Researcher: The target is a SIP domain-containing protein from Microbacterium: MSAERHPVRPHFLLVGDSTDLPAIRRMLERLPVAAYGQVFVEIASRVQIQRFEVPEGVSLTWLLRDGVGDGAARRMAPRGECVVRAVHAWFDEWMFEGGQQAPRVVWIGCSASPRVSRLHRELRARFPLLGGDDRHAPVRGA

The starting antibody Fv, numbered sequentially along each chain, is: VH: QVQLVQSGAEVKKPGSSVKVSCKASGGSFREYLFSWVRQAPGQGLEWMGGIMKKMYILNYAQKFQGRVTITADESSAYMELSSLRSEDTAVYYCATRGHPRFRSYFIYWGQGTLVTVSS VL: DIQMTQSPSTLSASVGDRVTITCRASQNVGIMLAWYQQKPGKAPNLLIYKASNLATGVPSRFSGSGSGTEFTLTISSLQPDDLATYYCQQYPPPPTFGQGTKVEVK

Predicted starting complex, target first:
């Protein structure tokens, strides 16, 4: 079967910190069964990793502000910094390099972070609202 | 060009843990997503998770969440699997695309590390 | 997880034969599909990415096609060096692999 005979799978990115997990869980429960995508959760360290079930087709990624065990010269990343880096990398890969034709849903929490607020403004400028349903706007948060 | 060299074979008892190392040379170790993939005898390949130091990223496959710990230092990635069972007998590979990408197919593979779990 | 199903599980062929292996995804993966060759005792070796692009150094007798849920790896004229097990892999995260197709000499 060709891709044209199957519904295009909605593609999503949900990003936040640990305080956003309840909101992210609710959004995941409302996604279509065929939706796929990534959830990024910024936490301070690996001791905060918790069991968080995601649907099939969804990848859960932890963003560790203390680094991934890099030793001697560690510094704690400011809140939101890991989010900004991860979102930029995701947009570079999926919005610019991937030849994207699927509907995309992007939700960005971590709203107390000035870094994330700047990111939101930048993304709104680069991806102006296209005609359609506001529920599916390409950028959320702040 | 990236080269990946893994630690040697291990024989373990059920209930114990194993830690496999993967030393990288060439390329930009900190920038790549390094994954762990295992293969039980006569079976297919199974992705376990990965780590990317530059982005502070840590992924675990849901099946292994709670049993797998993936870490890295300046030149090596490590995978530790705890509460070993006989079905964990497999060759464990580290692998990478060699680019900072979330969509992972694997260009560079380590030689594999056989872990045998038996009483 | 997206299930990847290969057929056939085992394939017997003669040197010079055209060999076709298929891979079906349980959901649409676009062209985010790779093929690997694995010889006994060795790590997998990438053959194809983006459904149809040959990886560096792969002989031109290998080709890939398909999109969405159905994919094919073709070896136009089987050589002795091609006797191996072949795996497909989808790479929307999280990545998953097919169960493999073993190609044997008959």

Modeller: All structures and shifts in binding here are predictions, not measurements.

Researcher: Heavy-chain I51 rests against target V68, and light-chain N28 lies against target R9, hydrogen-bonding to it through its own backbone. Is heavy-chain I51W + light-chain N28Q a stronger binder?

Modeller: No, it is predicted to be far weaker, with no reliable binding arrangement. Tryptophan may crowd V68, but either change could be responsible.

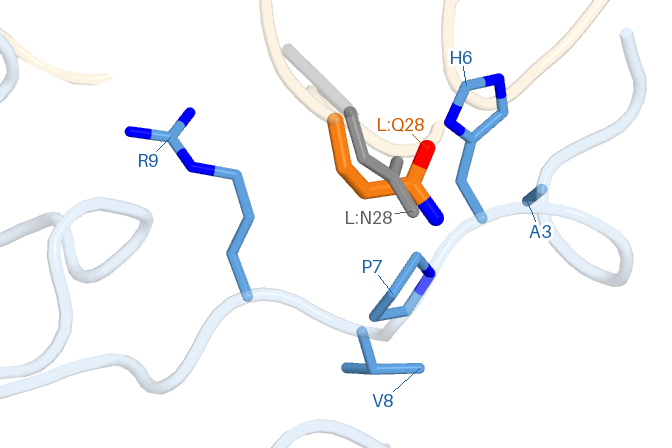
Light-chain N28Q is overlaid on the parent pose near target H6 and R9, with the old side chain gray, the new one orange and target residues blue. Each close-up shows one of several predicted models, with close polar atoms joined by dashes; the text follows the consensus of the predictions, so the two can differ.

Researcher: Heavy-chain K54 grazes target R85, while heavy-chain L58 pairs backbones with target W62 and touches L64. Would heavy-chain K54M + L58F lose grip?

Modeller: Yes, its modelled grip loosens sharply, and its placement is uncertain. A rigid ring might disturb the backbone pairing, though that change isn't isolated.

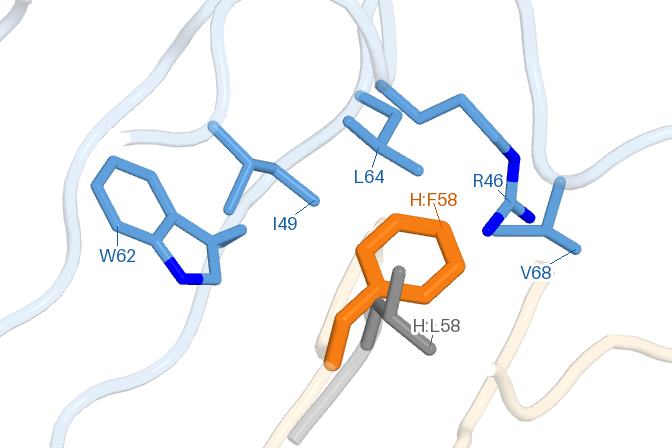
Heavy-chain L58F is overlaid on the parent pose near target W62 and L64.

Researcher: I only have budget for improvements. Heavy-chain I57 touches target T61, and light-chain Q27 hydrogen-bonds to target R9. Does heavy-chain I57N + light-chain Q27R qualify?

Modeller: It doesn't; predicted binding falls steeply, leaving no dependable structure. Asparagine gives up hydrophobic surface, and the new arginine may repel target R9.

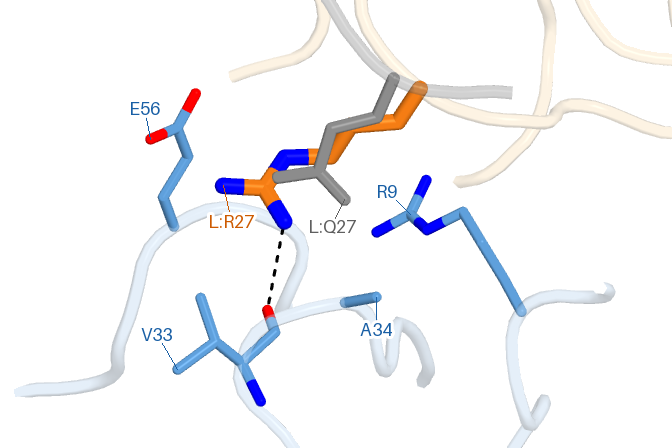
Light-chain Q27R is shown with target R9 and E56.

Researcher: Is heavy-chain L58I + light-chain N28W an upgrade? The leucine adjoins target W62 and L64, and the asparagine meets target R9.

Modeller: No, a large predicted downgrade, without trustworthy contacts. Isoleucine's branching near the backbone or tryptophan's bulk could be a poor fit.

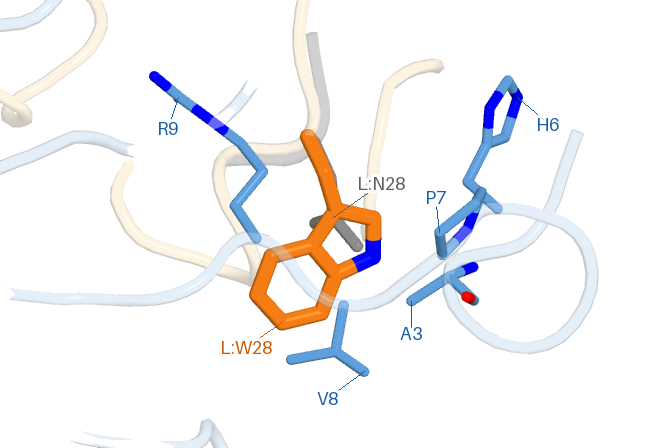
Light-chain N28W is overlaid on the parent pose near target H6 and R9.

Researcher: Heavy-chain Y56 pairs backbones with target L64 and also touches G67, A77 and C82. Light-chain P93 sits against target Q38. Does heavy-chain Y56I + light-chain P93V favour or disfavour binding?

Modeller: It strongly disfavours binding in the prediction, and no clear pose emerges. Losing either tyrosine's packing or proline's backbone constraint might contribute.

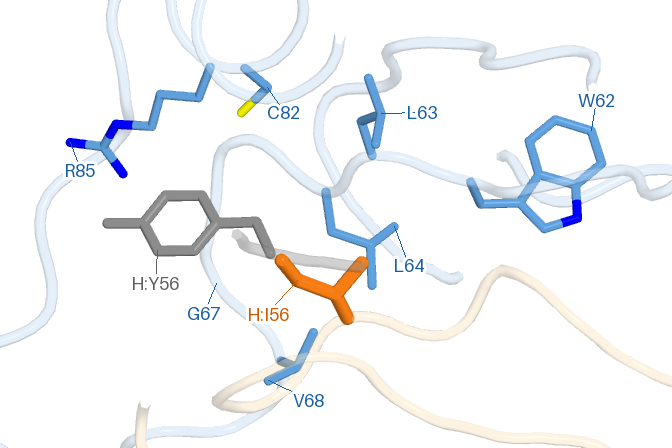
Heavy-chain Y56I is overlaid on the parent pose near target L64, G67 and C82.

Researcher: Light-chain P93Q alone, replacing that proline beside target Q38, would impair recognition. True?

Modeller: True, predicted recognition is badly impaired, and the antibody has no convincing placement. Proline may hold light-chain CDR3 in a shape that the more flexible glutamine cannot maintain.

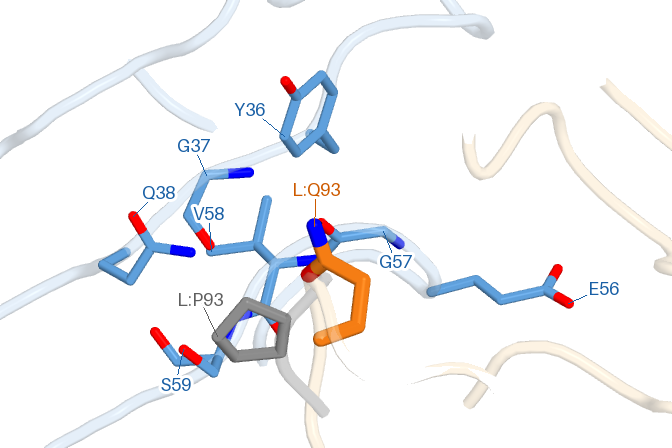
Light-chain P93Q is shown with target Q38 and S59.

Researcher: Heavy-chain R101 touches target E93 and forms a salt bridge with E97. Heavy-chain F102 nestles among target Q38, F40, A89, W90 and E93. Is heavy-chain R101W + F102I a stronger binder?

Modeller: No, it is computed to be much weaker, with its pose unresolved. Removing the charge, reshaping the hydrophobic contact, or both could explain that.

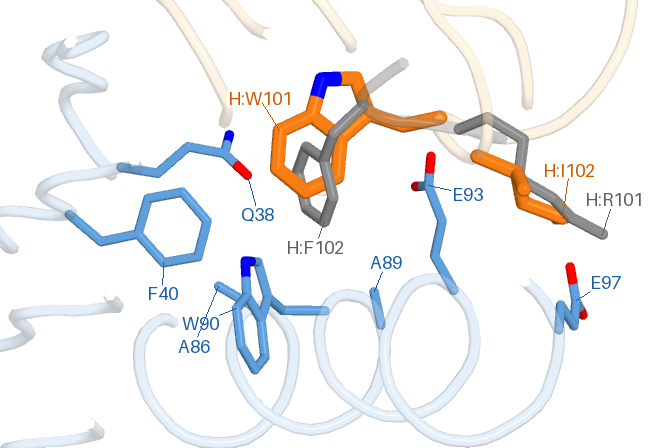
Heavy-chain R101W + F102I is overlaid on the parent pose near target F40, W90, E93 and E97.

Researcher: Light-chain P92, in CDR3, leans on target Y36. Would P92L lose grip?

Modeller: No, its predicted grip tightens, and it becomes the parent sequence. Leucine keeps Y36 and reaches target W94, which light-chain M32 stops touching. The longer hydrophobic side chain probably fits better between the two aromatic residues.

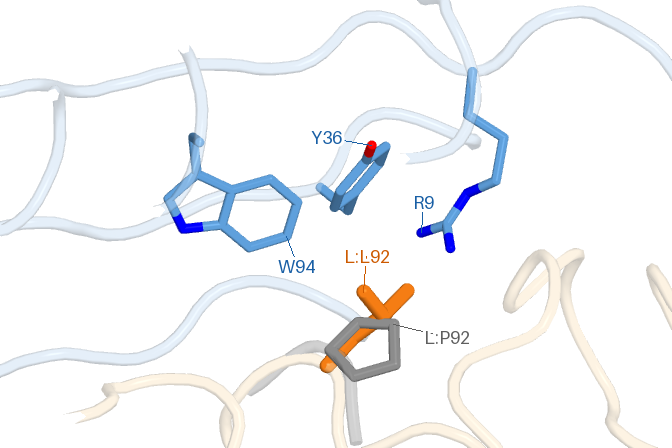
Light-chain P92L is shown with target Y36 and W94.

Researcher: Heavy-chain M55 now touches target R85 and A89, while light-chain G30 has no steady contact. Does heavy-chain M55L + light-chain G30L earn a place in my budget?

Modeller: It does; predicted binding rises, and both changes carry forward. Heavy-chain L55 keeps only R85, light-chain L30 brushes target Y36 and Q100, and heavy-chain Y56 gains target R65. These small shifts don't clearly explain the gain or show which change matters.

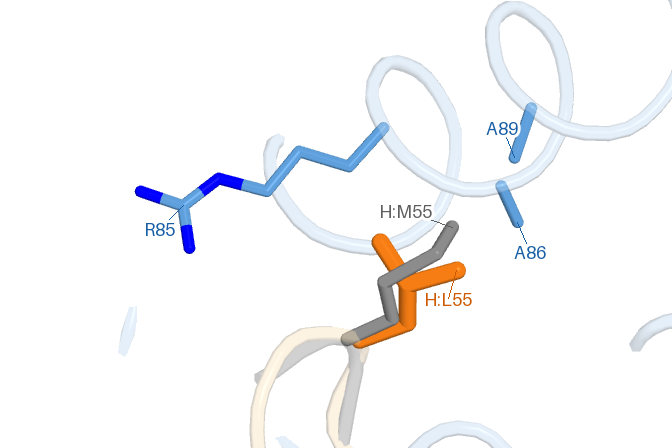
Heavy-chain M55L is shown with target R85, A86 and A89.

Researcher: Is heavy-chain L58D + F102Y an upgrade? The leucine still adjoins target W62 and L64, and the phenylalanine sits by target F40, A89 and W90.

Modeller: No, a severe predicted downgrade, with no credible pose. Both changes bring polar groups into largely hydrophobic surroundings, where shedding water may be costly.

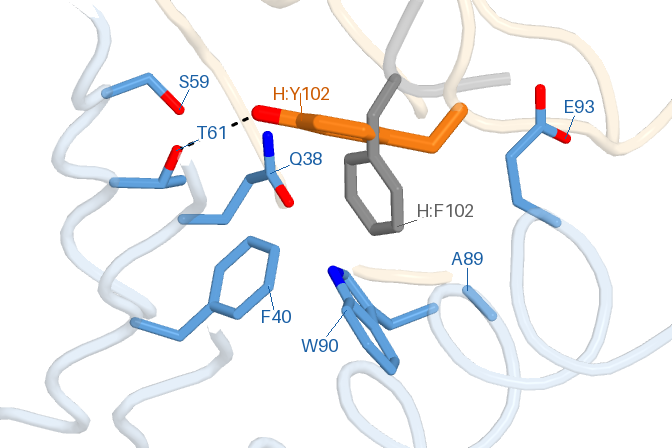
Heavy-chain F102Y is shown with target F40, A89 and W90.

Researcher: Heavy-chain L58W + F102M keeps those same sites hydrophobic. Does it favour or disfavour binding?

Modeller: It heavily disfavours modelled binding, and the contacts are uncertain. Hydrophobicity alone seems insufficient, so shape probably matters at one or both sites.

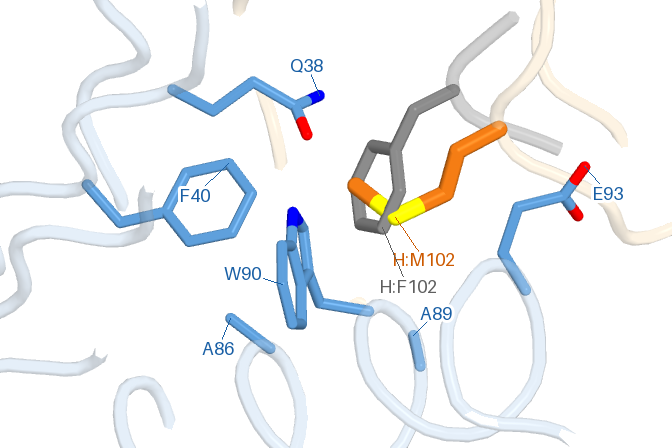
Heavy-chain F102M is shown with target F40, W90 and E93.

Researcher: Light-chain M32 now has no steady target contact. M32R would impair recognition. True?

Modeller: True, predicted recognition suffers greatly. Arginine touches target W94 and forms a salt bridge with E97, while heavy-chain F102 loses target Q38. The contacts don't explain so large a drop, though partly burying a charge may cost more than the bridge returns.

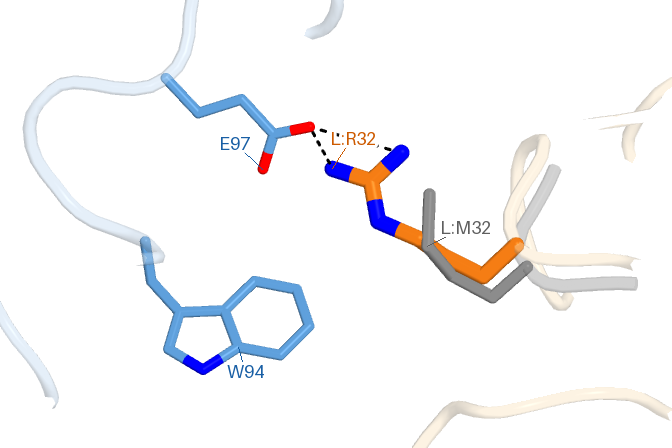
Light-chain M32R is shown with target W94 and E97.

Researcher: Returning to the proline against target Q38, is light-chain P93W a stronger binder?

Modeller: No, it is expected to be far weaker. Tryptophan touches and hydrogen-bonds to target S59, but heavy-chain Y56 and F102 lose target R65 and Q38 respectively, and heavy-chain A72 loses its backbone bond to target V68. Replacing proline may reshape the loop and shift how the whole antibody sits.

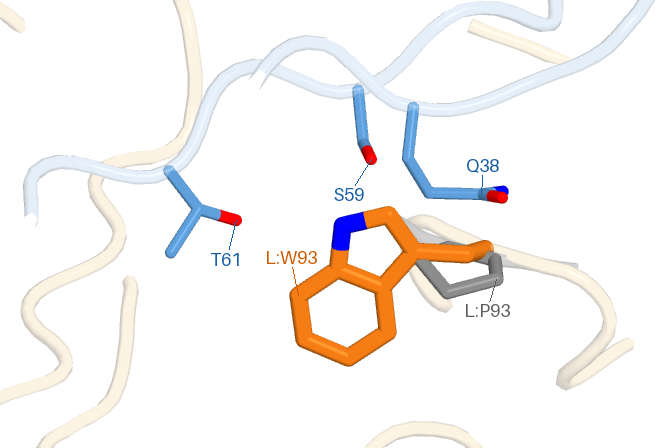
Light-chain P93W is shown with target Q38, S59 and T61.

Researcher: Heavy-chain Y56 touches target L64, R65, G67, A77 and C82, while heavy-chain I57 touches target T61. Would Y56S + I57M lose grip?

Modeller: No, the computed grip tightens, making this the parent sequence. Serine gives up tyrosine's packing but keeps the backbone bond to target L64, and methionine reaches target F40, L63 and A86 as well as T61. Light-chain Q27 gains a hydrogen bond to target E56, while light-chain L92 loses target W94. Methionine's flexible reach between strand and helix plausibly helps, although neither change is tested alone.

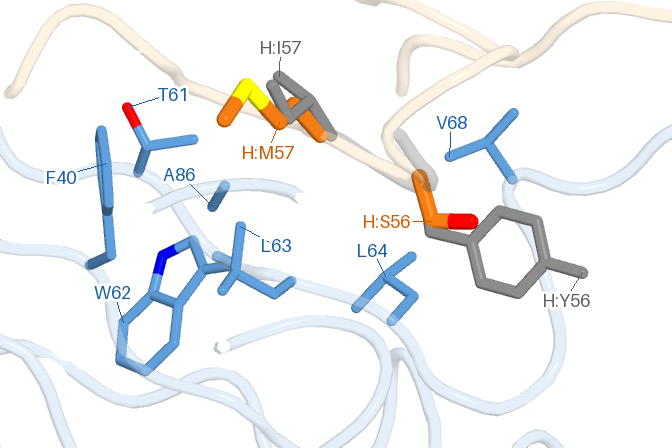
Heavy-chain Y56S + I57M is shown with target F40, T61, L63, L64 and A86.

Researcher: Heavy-chain F102 contacts target F40, A89, W90 and E93. Heavy-chain R103 lies against target W94 and forms salt bridges with E93 and E97. Does F102L + R103S qualify as an improvement?

Modeller: It doesn't; predicted binding is about flat, so the parent sequence stays. Leucine keeps A89 and W90, and both new residues hydrogen-bond to E93. Light-chain K50 now pairs with target E97, and light-chain M32 and L92 regain target W94, perhaps offsetting the lost salt bridges and packing.

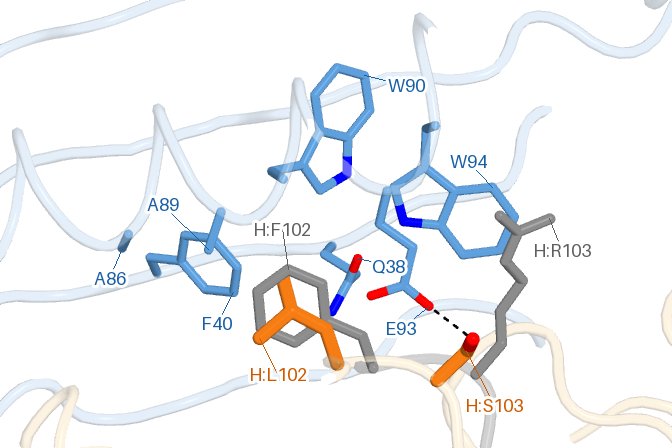
Heavy-chain F102L + R103S is shown with target A89, W90, E93 and W94.

Researcher: Is heavy-chain R103H + light-chain P93Y an upgrade? That arginine bridges target E93 and E97, while the proline now only skims the target around Q38 and S59.

Modeller: No, a predicted downgrade. Histidine keeps target E93 and W94 without the salt bridges. Tyrosine touches target Y36 and G57 and hydrogen-bonds to R9, while light-chain Q27 loses its bonds to target R9 and E56. Losing proline may again matter, but the effects can't be separated.

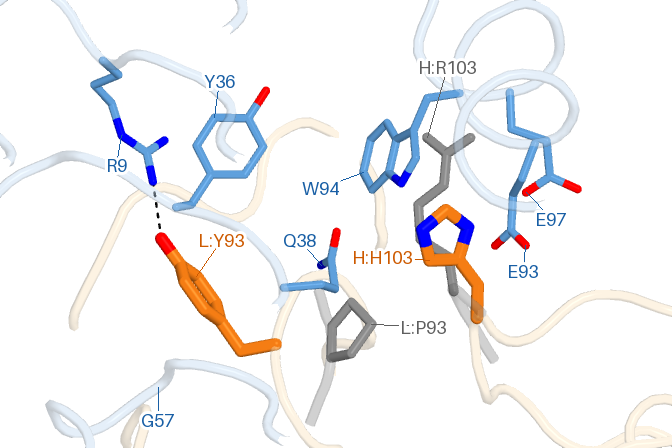
Heavy-chain R103H + light-chain P93Y is shown with target R9, Y36, E93 and W94.

Researcher: Light-chain P94 rests on target S59. Does P94Y favour or disfavour binding?

Modeller: It does neither appreciably in the prediction, and isn't kept. Tyrosine adds target V58 alongside S59. The heavy chain trades contacts with target V68 for others with D70, so gains and losses may cancel.

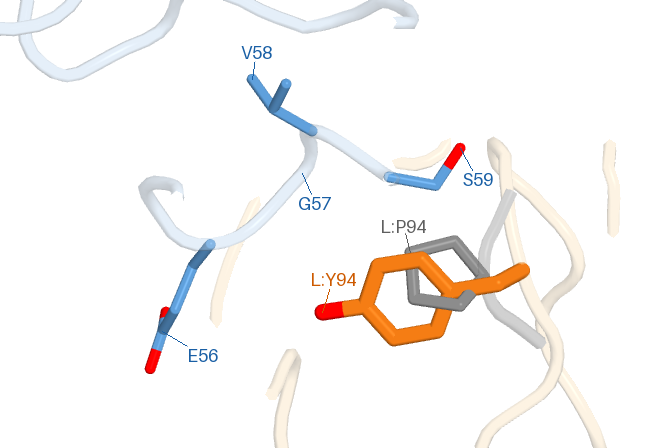
Light-chain P94Y is shown with target V58 and S59.

Researcher: Which design is best overall?

Modeller: Heavy-chain M55L + Y56S + I57M with light-chain G30L + P92L, predicted to bind far better than the start, with a confidently modelled interface: VH: QVQLVQSGAEVKKPGSSVKVSCKASGGSFREYLFSWVRQAPGQGLEWMGGIMKKLSMLNYAQKFQGRVTITADESSAYMELSSLRSEDTAVYYCATRGHPRFRSYFIYWGQGTLVTVSS VL: DIQMTQSPSTLSASVGDRVTITCRASQNVLIMLAWYQQKPGKAPNLLIYKASNLATGVPSRFSGSGSGTEFTLTISSLQPDDLATYYCQQYLPPPTFGQGTKVEVK

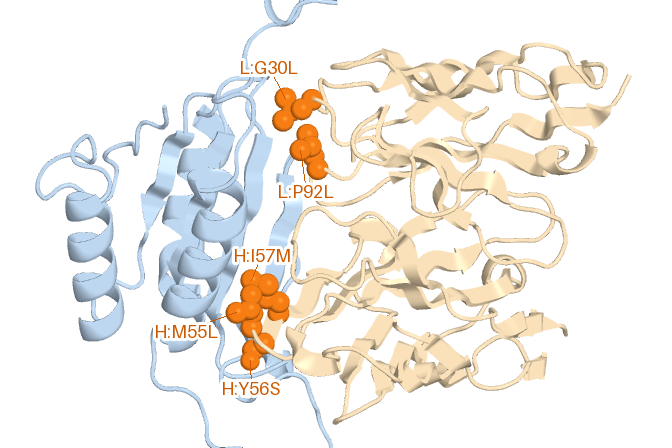
The final complex is shown with the target pale blue, the binder pale orange and the changed side chains as orange spheres.

Researcher: What does this target want from a binder?

Modeller: The predictions favour heavy-chain CDR2 pairing backbones with target W62 and L64. On the heavy chain, that goes with leucine at 55, small serine at 56 alongside flexible, hydrophobic methionine at 57, and leucine at 58. Every replacement at 58 fares badly, though always with another change.

Along the target helix from A89 to W94 and the adjoining E97, they favour a hydrophobic side chain at heavy-chain 102, flanked by arginines facing the glutamates. Leucine at 102 with serine at 103 is tolerated.

On the light chain, they favour leucine at 92 against target Y36 and proline at 93, while 94 accepts proline or tyrosine. The best design also keeps polar light-chain Q27 and N28 beside target R9. The clearest things to avoid are replacing light-chain P93 and putting arginine at light-chain 32, since both lower predicted binding even when new contacts appear.